# Side-chain replacements in a nanobody against a Halomicrobium heavy-metal-associated protein

The target is a heavy-metal-associated protein from Halomicrobium.

Target sequence: MSKFIIDVDGMVCRNCEEMVEEEIANQCCIETVAADAPADEVAVAGPVSAIESVVETIESLGYTVED

Starting nanobody, numbered sequentially along the chain: QVQLQESGGGLVAAGGSLRLSCAASGNIAGVSSMGWYRQAPGKERELVASIVSNRKKVYADSVKGRFTISRDNAKNTVYLAMASLKPEDTAVYYCAAFESERDPDTGVPYPVAAYWGQGTQVTVSS

Backbone model:
């Protein structure tokens, strides 16, 4: 289990944070997720095997994962 | 079938900097992510930083803002620039590469193979 941070552009309100959190939390084996729109970050606790899926989920919602 | 060659570890004073390199060779067409992991004595191996889909960067919360991962796609090499090093960063650092496939029904990527380097020691003196 790892705690990792993803830089995300485009989240502008609490509804955006909640949508991101809900979609990531629905994935297998995610323990916690917290989206912080003012910080442009999503923090996830989960298996490292989920990293690619989490990144793709964020982009599928229309937000940009920063390089 | 993927070989990983690490370099750049060593001893450094607290507050110092190091840069790790990992060159990948072999059958790398299926590799979807590369990154750095570390293992300190008595602890489990943990994520440090990863590049997924060849450009998207993910960091452990403990190194965010201090470490930078980057990739030279032409050389199939990933780098970890480590700054503001602390004694807590002392560990063996491993390069890893992962192959993923997609579930044909959902499109969700899942890992099917992992490749690891031999590790390089980083020691941060106080």
């Amino acid at each position: 289990m790892s705690k990792f941070i993803i830089d995300v552009d485009g989240m502008v309100c609490r509804n955006c944070e909640e949508m991101v959190e809900e979609e990531i939390a629905n994935q297998c084996c995610i323990e916690t997720v917290a989206a912080d729109a003012p910080a442009d970050e999503v923090a996830v606790a989960g298996p490292v095997s989920a990293i690619e899926s989490v990144v793709e989920t964020i982009e599928s919602l229309g937000y940009t994962v920063e390089d | 079938q993927v070989q990983l060659q690490e370099s750049g570890g060593g001893l450094v004073a607290a507050g110092g900097s190091l840069r790790l390199s990992c060159a990948a060779s072999g059958n790398i067409a299926g590799v979807s992510s590369m990154g750095w992991y570390r293992q300190a004595p008595g602890k489990e191996r943990e994520l440090v930083a990863s590049i997924v889909s060849n450009r998207k960067k993910v960091y452990a919360d403990s190194v965010k803002g201090r470490f930078t991962i980057s990739r030279d796609n032409a050389k199939n090499t990933v780098y970890l620039a480590m700054a503001s090093l602390k004694p807590e960063d002392t560990a063996v650092y491993y390069c890893a590469a992962f192959e993923s496939e997609r579930d044909p029904d959902t499109g969700v990527p899942y890992p099917v193979a992992a490749y690891w380097g031999q590790g390089t020691q980083v020691t941060v003196s106080s």

All structures and effects described here are predictions from a structural model, and none has been verified by measurement.

## 1. V52Y

Taken on its own, V52Y appears to strongly disfavor binding in the prediction. In the template, meaning the best design so far, binder V52 in CDR2 rests against E52 and V55 of a target helix. With tyrosine there, the model finds no reliable arrangement of the complex. Valine is compact and nonpolar, and a likely explanation is that the space beside the helix cannot hold a much larger side chain.

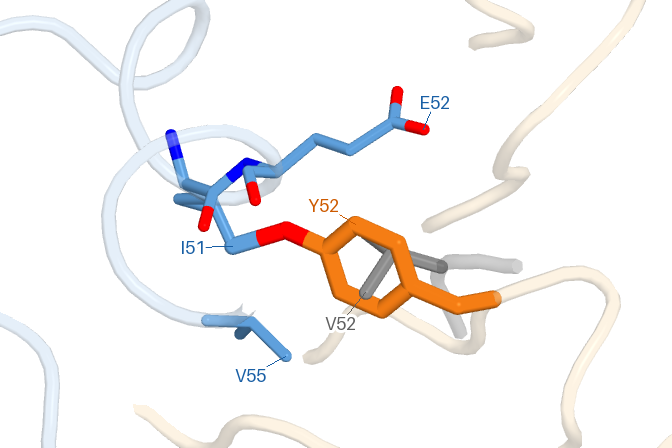
V52Y, with the old side chain in gray, the new one in orange, and target residues I51, E52 and V55 in blue. The close-ups each come from a single predicted structure, whose polar contacts are dashed; the discussion ignores those that don't recur across predictions.

## 2. S100R

In the presence of S100R, predicted binding appears greatly diminished. Binder S100, in CDR3, forms a hydrogen bond with target E52. Arginine could in principle pair with that glutamate, yet the variant has no dependable binding mode. Complementary charge probably cannot help when a long side chain must fit where a short hydroxyl already reaches its partner.

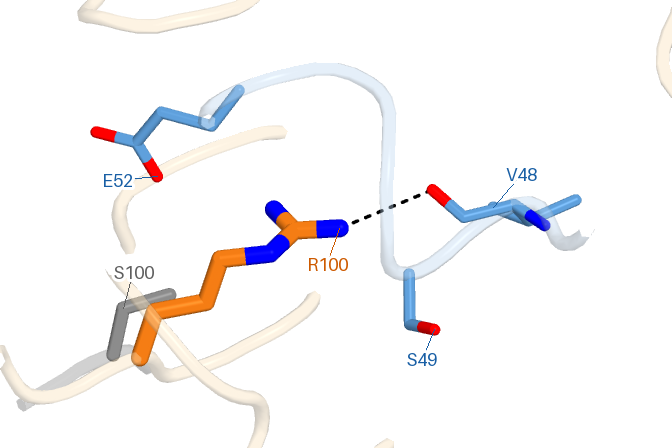
S100R beside target V48, S49 and E52.

## 3. P109V

Note: P109V is expected to weaken the complex considerably. Binder P109, in CDR3, lies against the target helix at E52, S53 and E56. Valine is similar in size, but the variant cannot be placed on the target with confidence. Proline's ring restrains the backbone as well as supplying a contact surface, so the loop may depend on it for its shape.

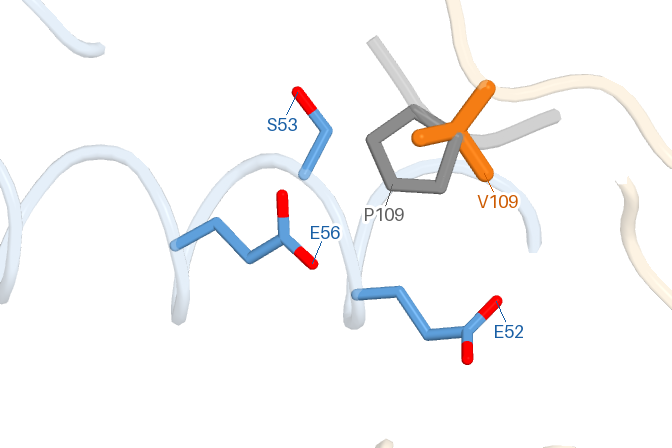
P109V laid onto the template's pose, with target E52, S53 and E56.

## 4. Y59L

Taken on its own, Y59L is predicted to strongly disfavor binding. Binder Y59, in CDR2, makes a backbone-to-backbone hydrogen bond with I5 in a target strand. Leucine has the same backbone groups, yet no convincing complex emerges. The lesson appears to be that a side chain can matter even where the contact belongs to the main chain, perhaps by keeping that segment in position.

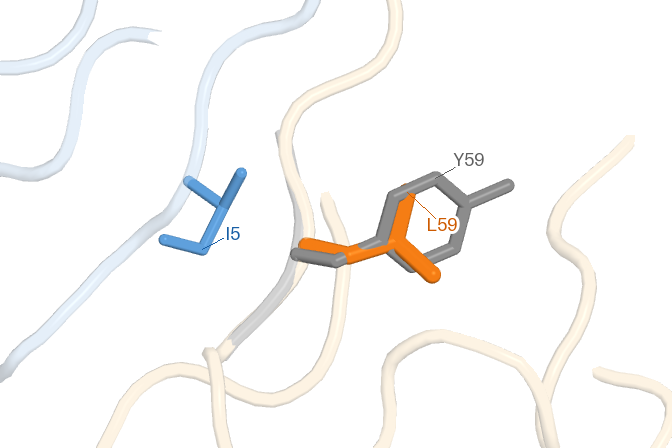
Y59L near target I5.

## 5. N54E

In the presence of N54E, modelled binding appears sharply reduced. Binder N54, in CDR2, has no persistent contact with the target, but the glutamate variant loses any well-defined pose. The contacts do not explain this. Asparagine often supports tight turns, so a disturbed loop is one possibility.

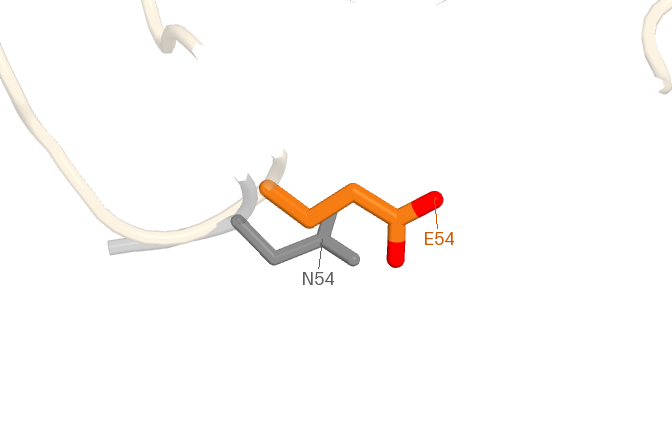
N54E, with no target residue close enough to be drawn.

## 6. V108R

Note: V108R is expected to strengthen the complex substantially. Binder V108, in CDR3, only grazes target S53, whereas arginine reaches Q27 in a target loop and lies against it. The longer side chain seems to put an underused position to work. Its positive charge may also suit this acidic target, although no salt bridge is seen. V108R is carried forward into the template.

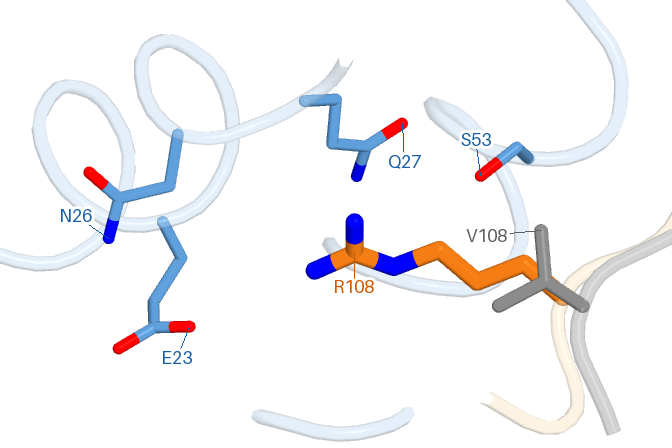
V108R with target E23, N26, Q27 and S53.

## 7. P111I

Taken on its own, P111I appears to disfavor binding in the model. Binder P111, in CDR3, sits against S49 of the target helix, and isoleucine does the same. Since the partner is unchanged, the contacts alone do not account for the decline. The proline may contribute a backbone restraint or a close fit that isoleucine cannot reproduce.

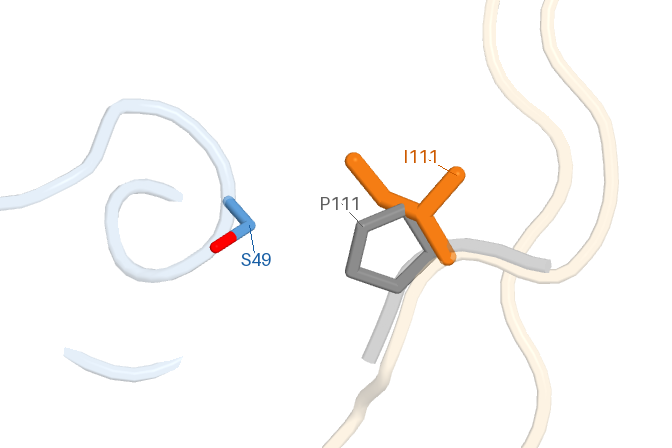
P111I beside target S49.

## 8. R102G

In the presence of R102G, predicted binding appears markedly diminished. Binder R102, in CDR3, forms a salt bridge with E56 on the target helix, and glycine makes no lasting contact. A new backbone hydrogen bond between binder L47 and target S2 does not compensate. The lost charge pair is the likeliest cause, though glycine may also loosen the loop.

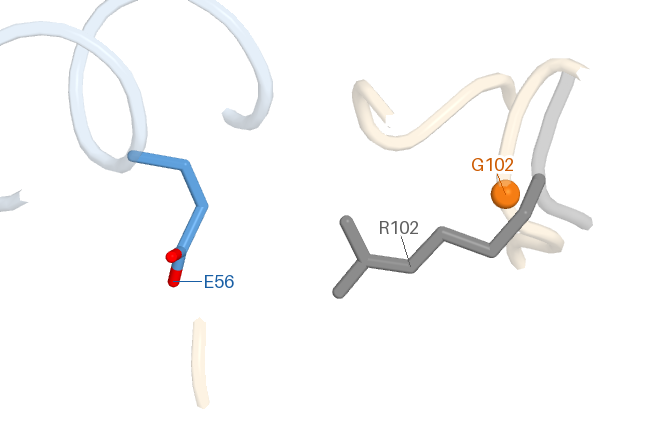
R102G and target E56.

## 9. P109Y

Note: P109Y is expected to weaken the complex severely. The proline's contacts with target E52, S53 and E56 give way to a model with no trustworthy pose, as with valine. Both a small branched residue and a large aromatic one fare badly here, which suggests that the position needs proline's particular geometry.

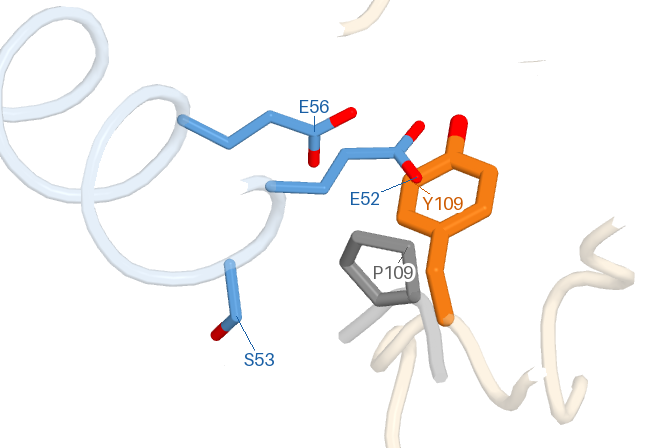
P109Y superimposed on the template's pose, with target E52, S53 and E56.

## 10. A113Y

Taken on its own, A113Y appears to favor binding in the prediction. Neither alanine nor tyrosine at this CDR3 position touches the target consistently. Elsewhere, binder S33 comes to rest against target E52, while binder V52 loses contact with target V55. Any benefit is probably indirect, perhaps because the aromatic ring supports CDR3 and adjusts how the nanobody sits. A113Y joins V108R in the template.

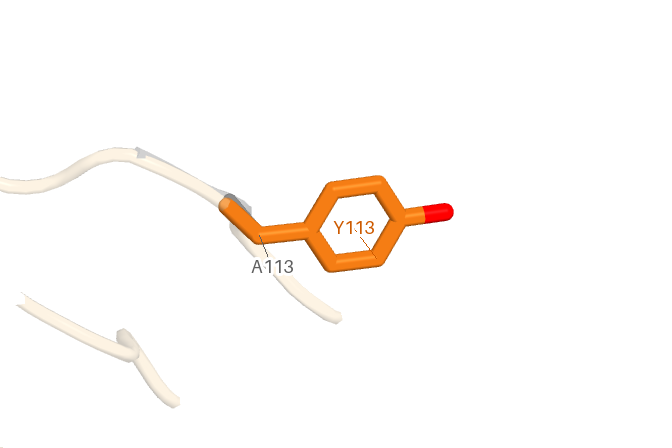
A113Y, with no target residue near enough to be shown.

## 11. P111S

In the presence of P111S, computed binding appears greatly diminished. Proline lies firmly against target S49, while serine only brushes S49 and E52. Binder V52 regains target V55, but binder K56 no longer rests against target E59. Isoleucine kept the S49 contact and cost less, so this position plausibly needs both nonpolar bulk and the constraint of the ring.

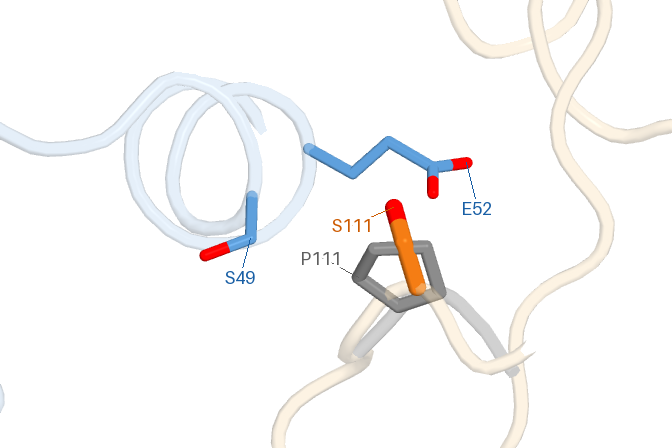
P111S with target S49 and E52.

## 12. Y59R

Note: Y59R is expected to leave the strength of the complex about unchanged. Arginine keeps the backbone hydrogen bond to target I5, adds side-chain contact with it, and forms salt bridges with target D7 and E41. Binder K57 also gains a backbone hydrogen bond with target E66.

Against these gains, binder D61 loses its backbone bond to target K3, binder K64 its contact with target I5, and binder S33 its contact with target E52. The changes seem to cancel, so new salt bridges need not mean a better design. The template keeps Y59.

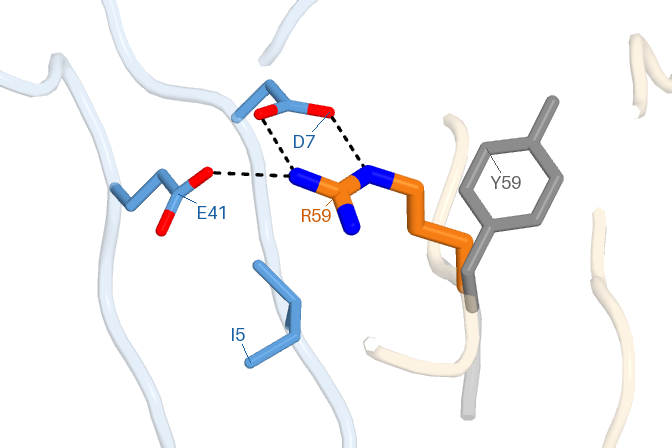
Y59R with target I5, D7 and E41.

## 13. K56H

Taken on its own, K56H is predicted to strongly disfavor binding. In the template, binder K56 in CDR2 lies against target V55, E59 and V65, hydrogen bonds to the V65 backbone, and forms salt bridges with target E59 and D67. Histidine preserves the packing and the bond to V65, but offers only a hydrogen bond to E59 in place of the salt bridges.

Binder S33 and R55 also lose contact with target E52 and D67, respectively. Histidine is shorter than lysine and mostly neutral, which suggests that this acidic patch needs a positive charge with some reach.

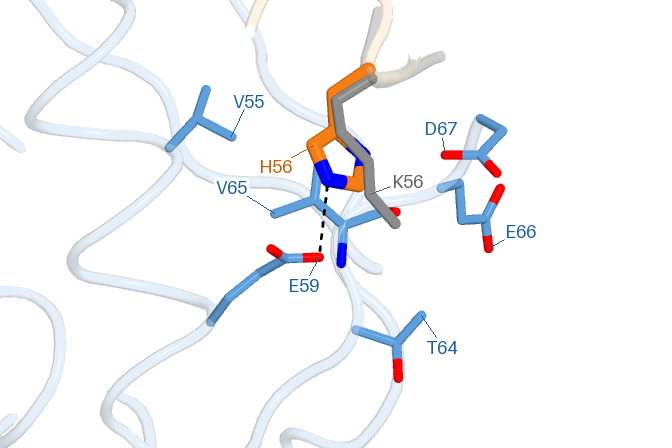
K56H among target residues including V55, E59, V65 and D67.

## 14. V58S

In the presence of V58S, predicted binding appears much weaker. Binder V58, in CDR2, nestles against target F4, I6 and I51, a hydrophobic patch where strand meets helix. With serine, the model settles on no reliable complex. A small polar side chain would leave this patch poorly covered, so the valine is probably a central anchor.

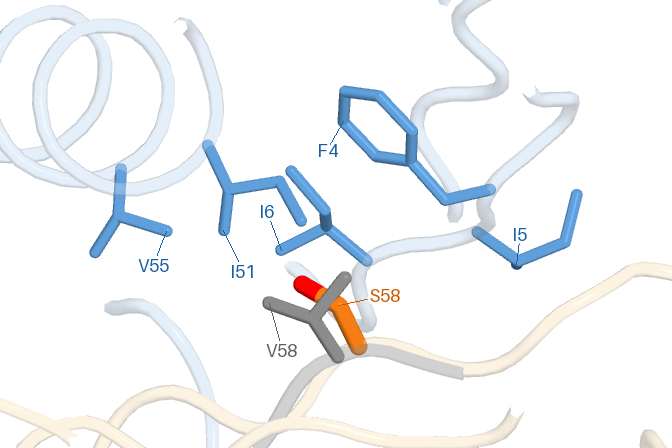
V58S placed on the template's pose, with target F4, I5, I6, I51 and V55.

## 15. S53D

Note: S53D is expected to strengthen the complex. Binder position 53, in CDR2, has no stable target contact as either serine or aspartate. Next door, binder V52 recovers its contact with target V55, while binder K56 loses its hydrogen bond to the backbone of target V65. These shifts do not clearly explain the gain, though aspartate may favor a slightly different loop shape. S53D enters the template alongside V108R and A113Y.

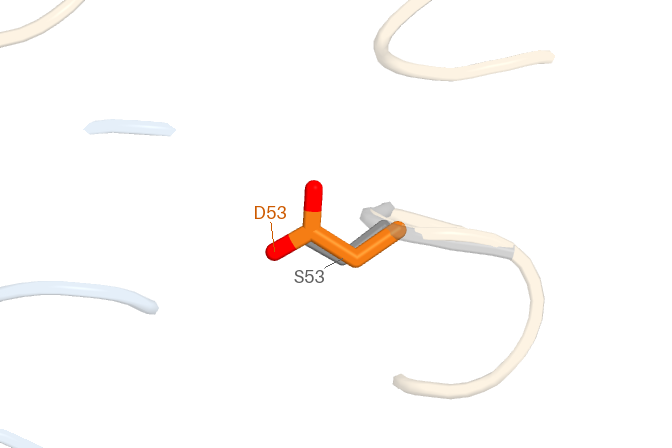
S53D in the binder, with no target residue within drawing distance.

## 16. Y59W

Taken on its own, Y59W appears to disfavor binding in the model. Tryptophan retains the backbone hydrogen bond with target I5, but framework residue L47 of the binder loses contact with target V48. The larger ring may nudge the neighboring surface out of place. Leucine fares much worse and arginine holds level, so neither aromatic character nor size alone describes what this position needs.

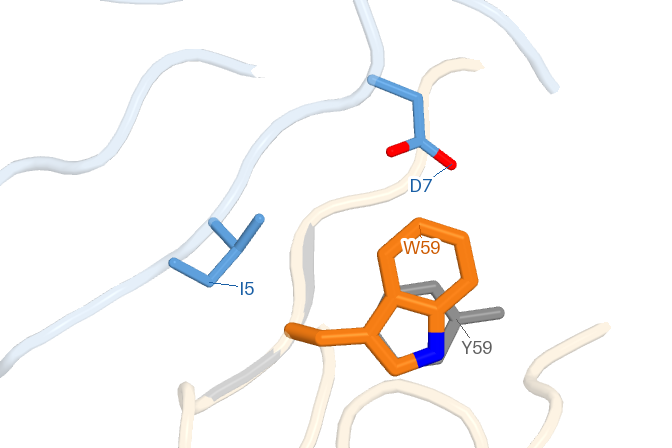
Y59W near target I5 and D7.

## 17. S32Q

In the presence of S32Q, predicted binding appears essentially unaffected. Binder S32, in CDR1, hydrogen bonds to target E52, whereas glutamine simply lies against that residue. The added contact surface may offset the lost bond. The position seems to have some room for variation, and the template keeps its serine.

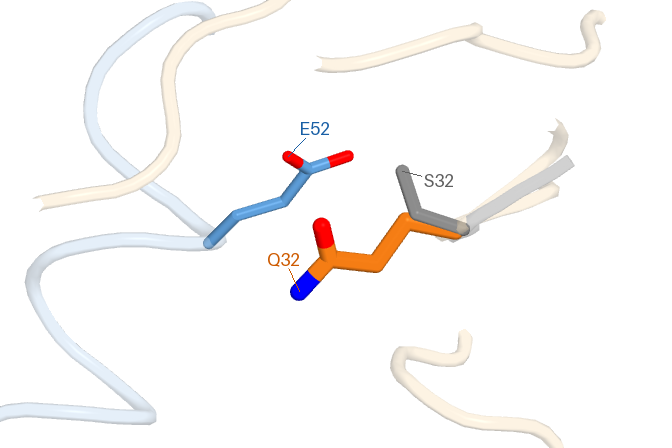
S32Q beside target E52.

## 18. V52Q

Note: V52Q is expected to weaken the complex greatly. Binder V52 contacts target E52 and V55 in the template, and with glutamine the placement of the nanobody becomes uncertain. Glutamine and tyrosine are both longer and more polar than valine. Their shared outcome points to a tight site suited to a small hydrophobic residue.

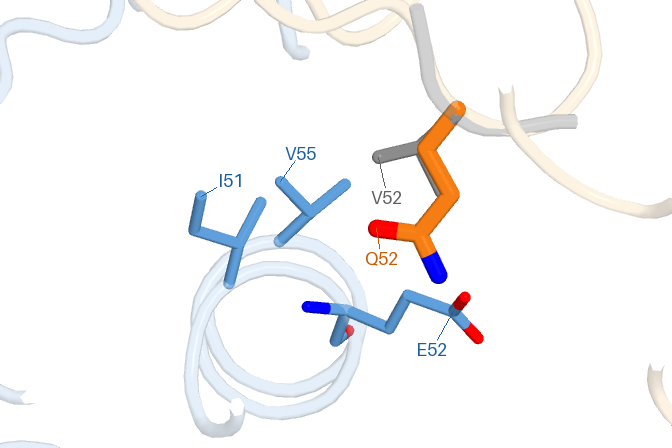
V52Q overlaid on the template's pose, with target I51, E52 and V55.

## The resulting design

The best design overall carries S53D, V108R and A113Y. It is predicted to bind much better than the starting nanobody, and its interface is modelled with confidence.

Final sequence: QVQLQESGGGLVAAGGSLRLSCAASGNIAGVSSMGWYRQAPGKERELVASIVDNRKKVYADSVKGRFTISRDNAKNTVYLAMASLKPEDTAVYYCAAFESERDPDTGRPYPVYAYWGQGTQVTVSS

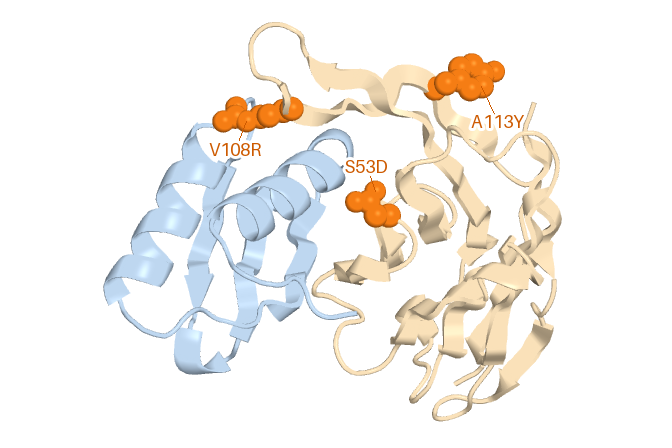
The whole final complex, with the target in pale blue, the binder in pale orange, and the side chains that differ from the start as orange spheres.

## What the target wants from a binder

The predictions favor compact hydrophobic residues at the center of the interface. Binder V58 covers target F4, I6 and I51, and binder V52 fits against the helix at target E52 and V55. Framework Y37 and L47 extend this surface to target V48. Alongside it, binder Y59 and D61 pair through their backbones with target I5 and K3. Tyrosine and arginine do about equally well at binder position 59.

Along the target helix, the models favor prolines at binder positions 109 and 111, and a small hydrogen-bonding residue at 100. Binder S100, S32 and S33 all bond to target E52, with glutamine tolerated at 32. Long, positive side chains suit the surrounding acids: binder R102 pairs with target E56, K56 with target E59, and K64 with target D7 and E41. Binder R108 extends the interface to target Q27, while D53 and Y113 appear to help indirectly.

The predictions argue against larger polar residues at binder position 52, arginine at 100, serine at 58, and leucine or tryptophan at 59. They also argue against replacing either contacting proline or removing the charge at 56 or 102. Positions without direct contacts deserve care too, since glutamate at binder position 54 is among the costly replacements in the model.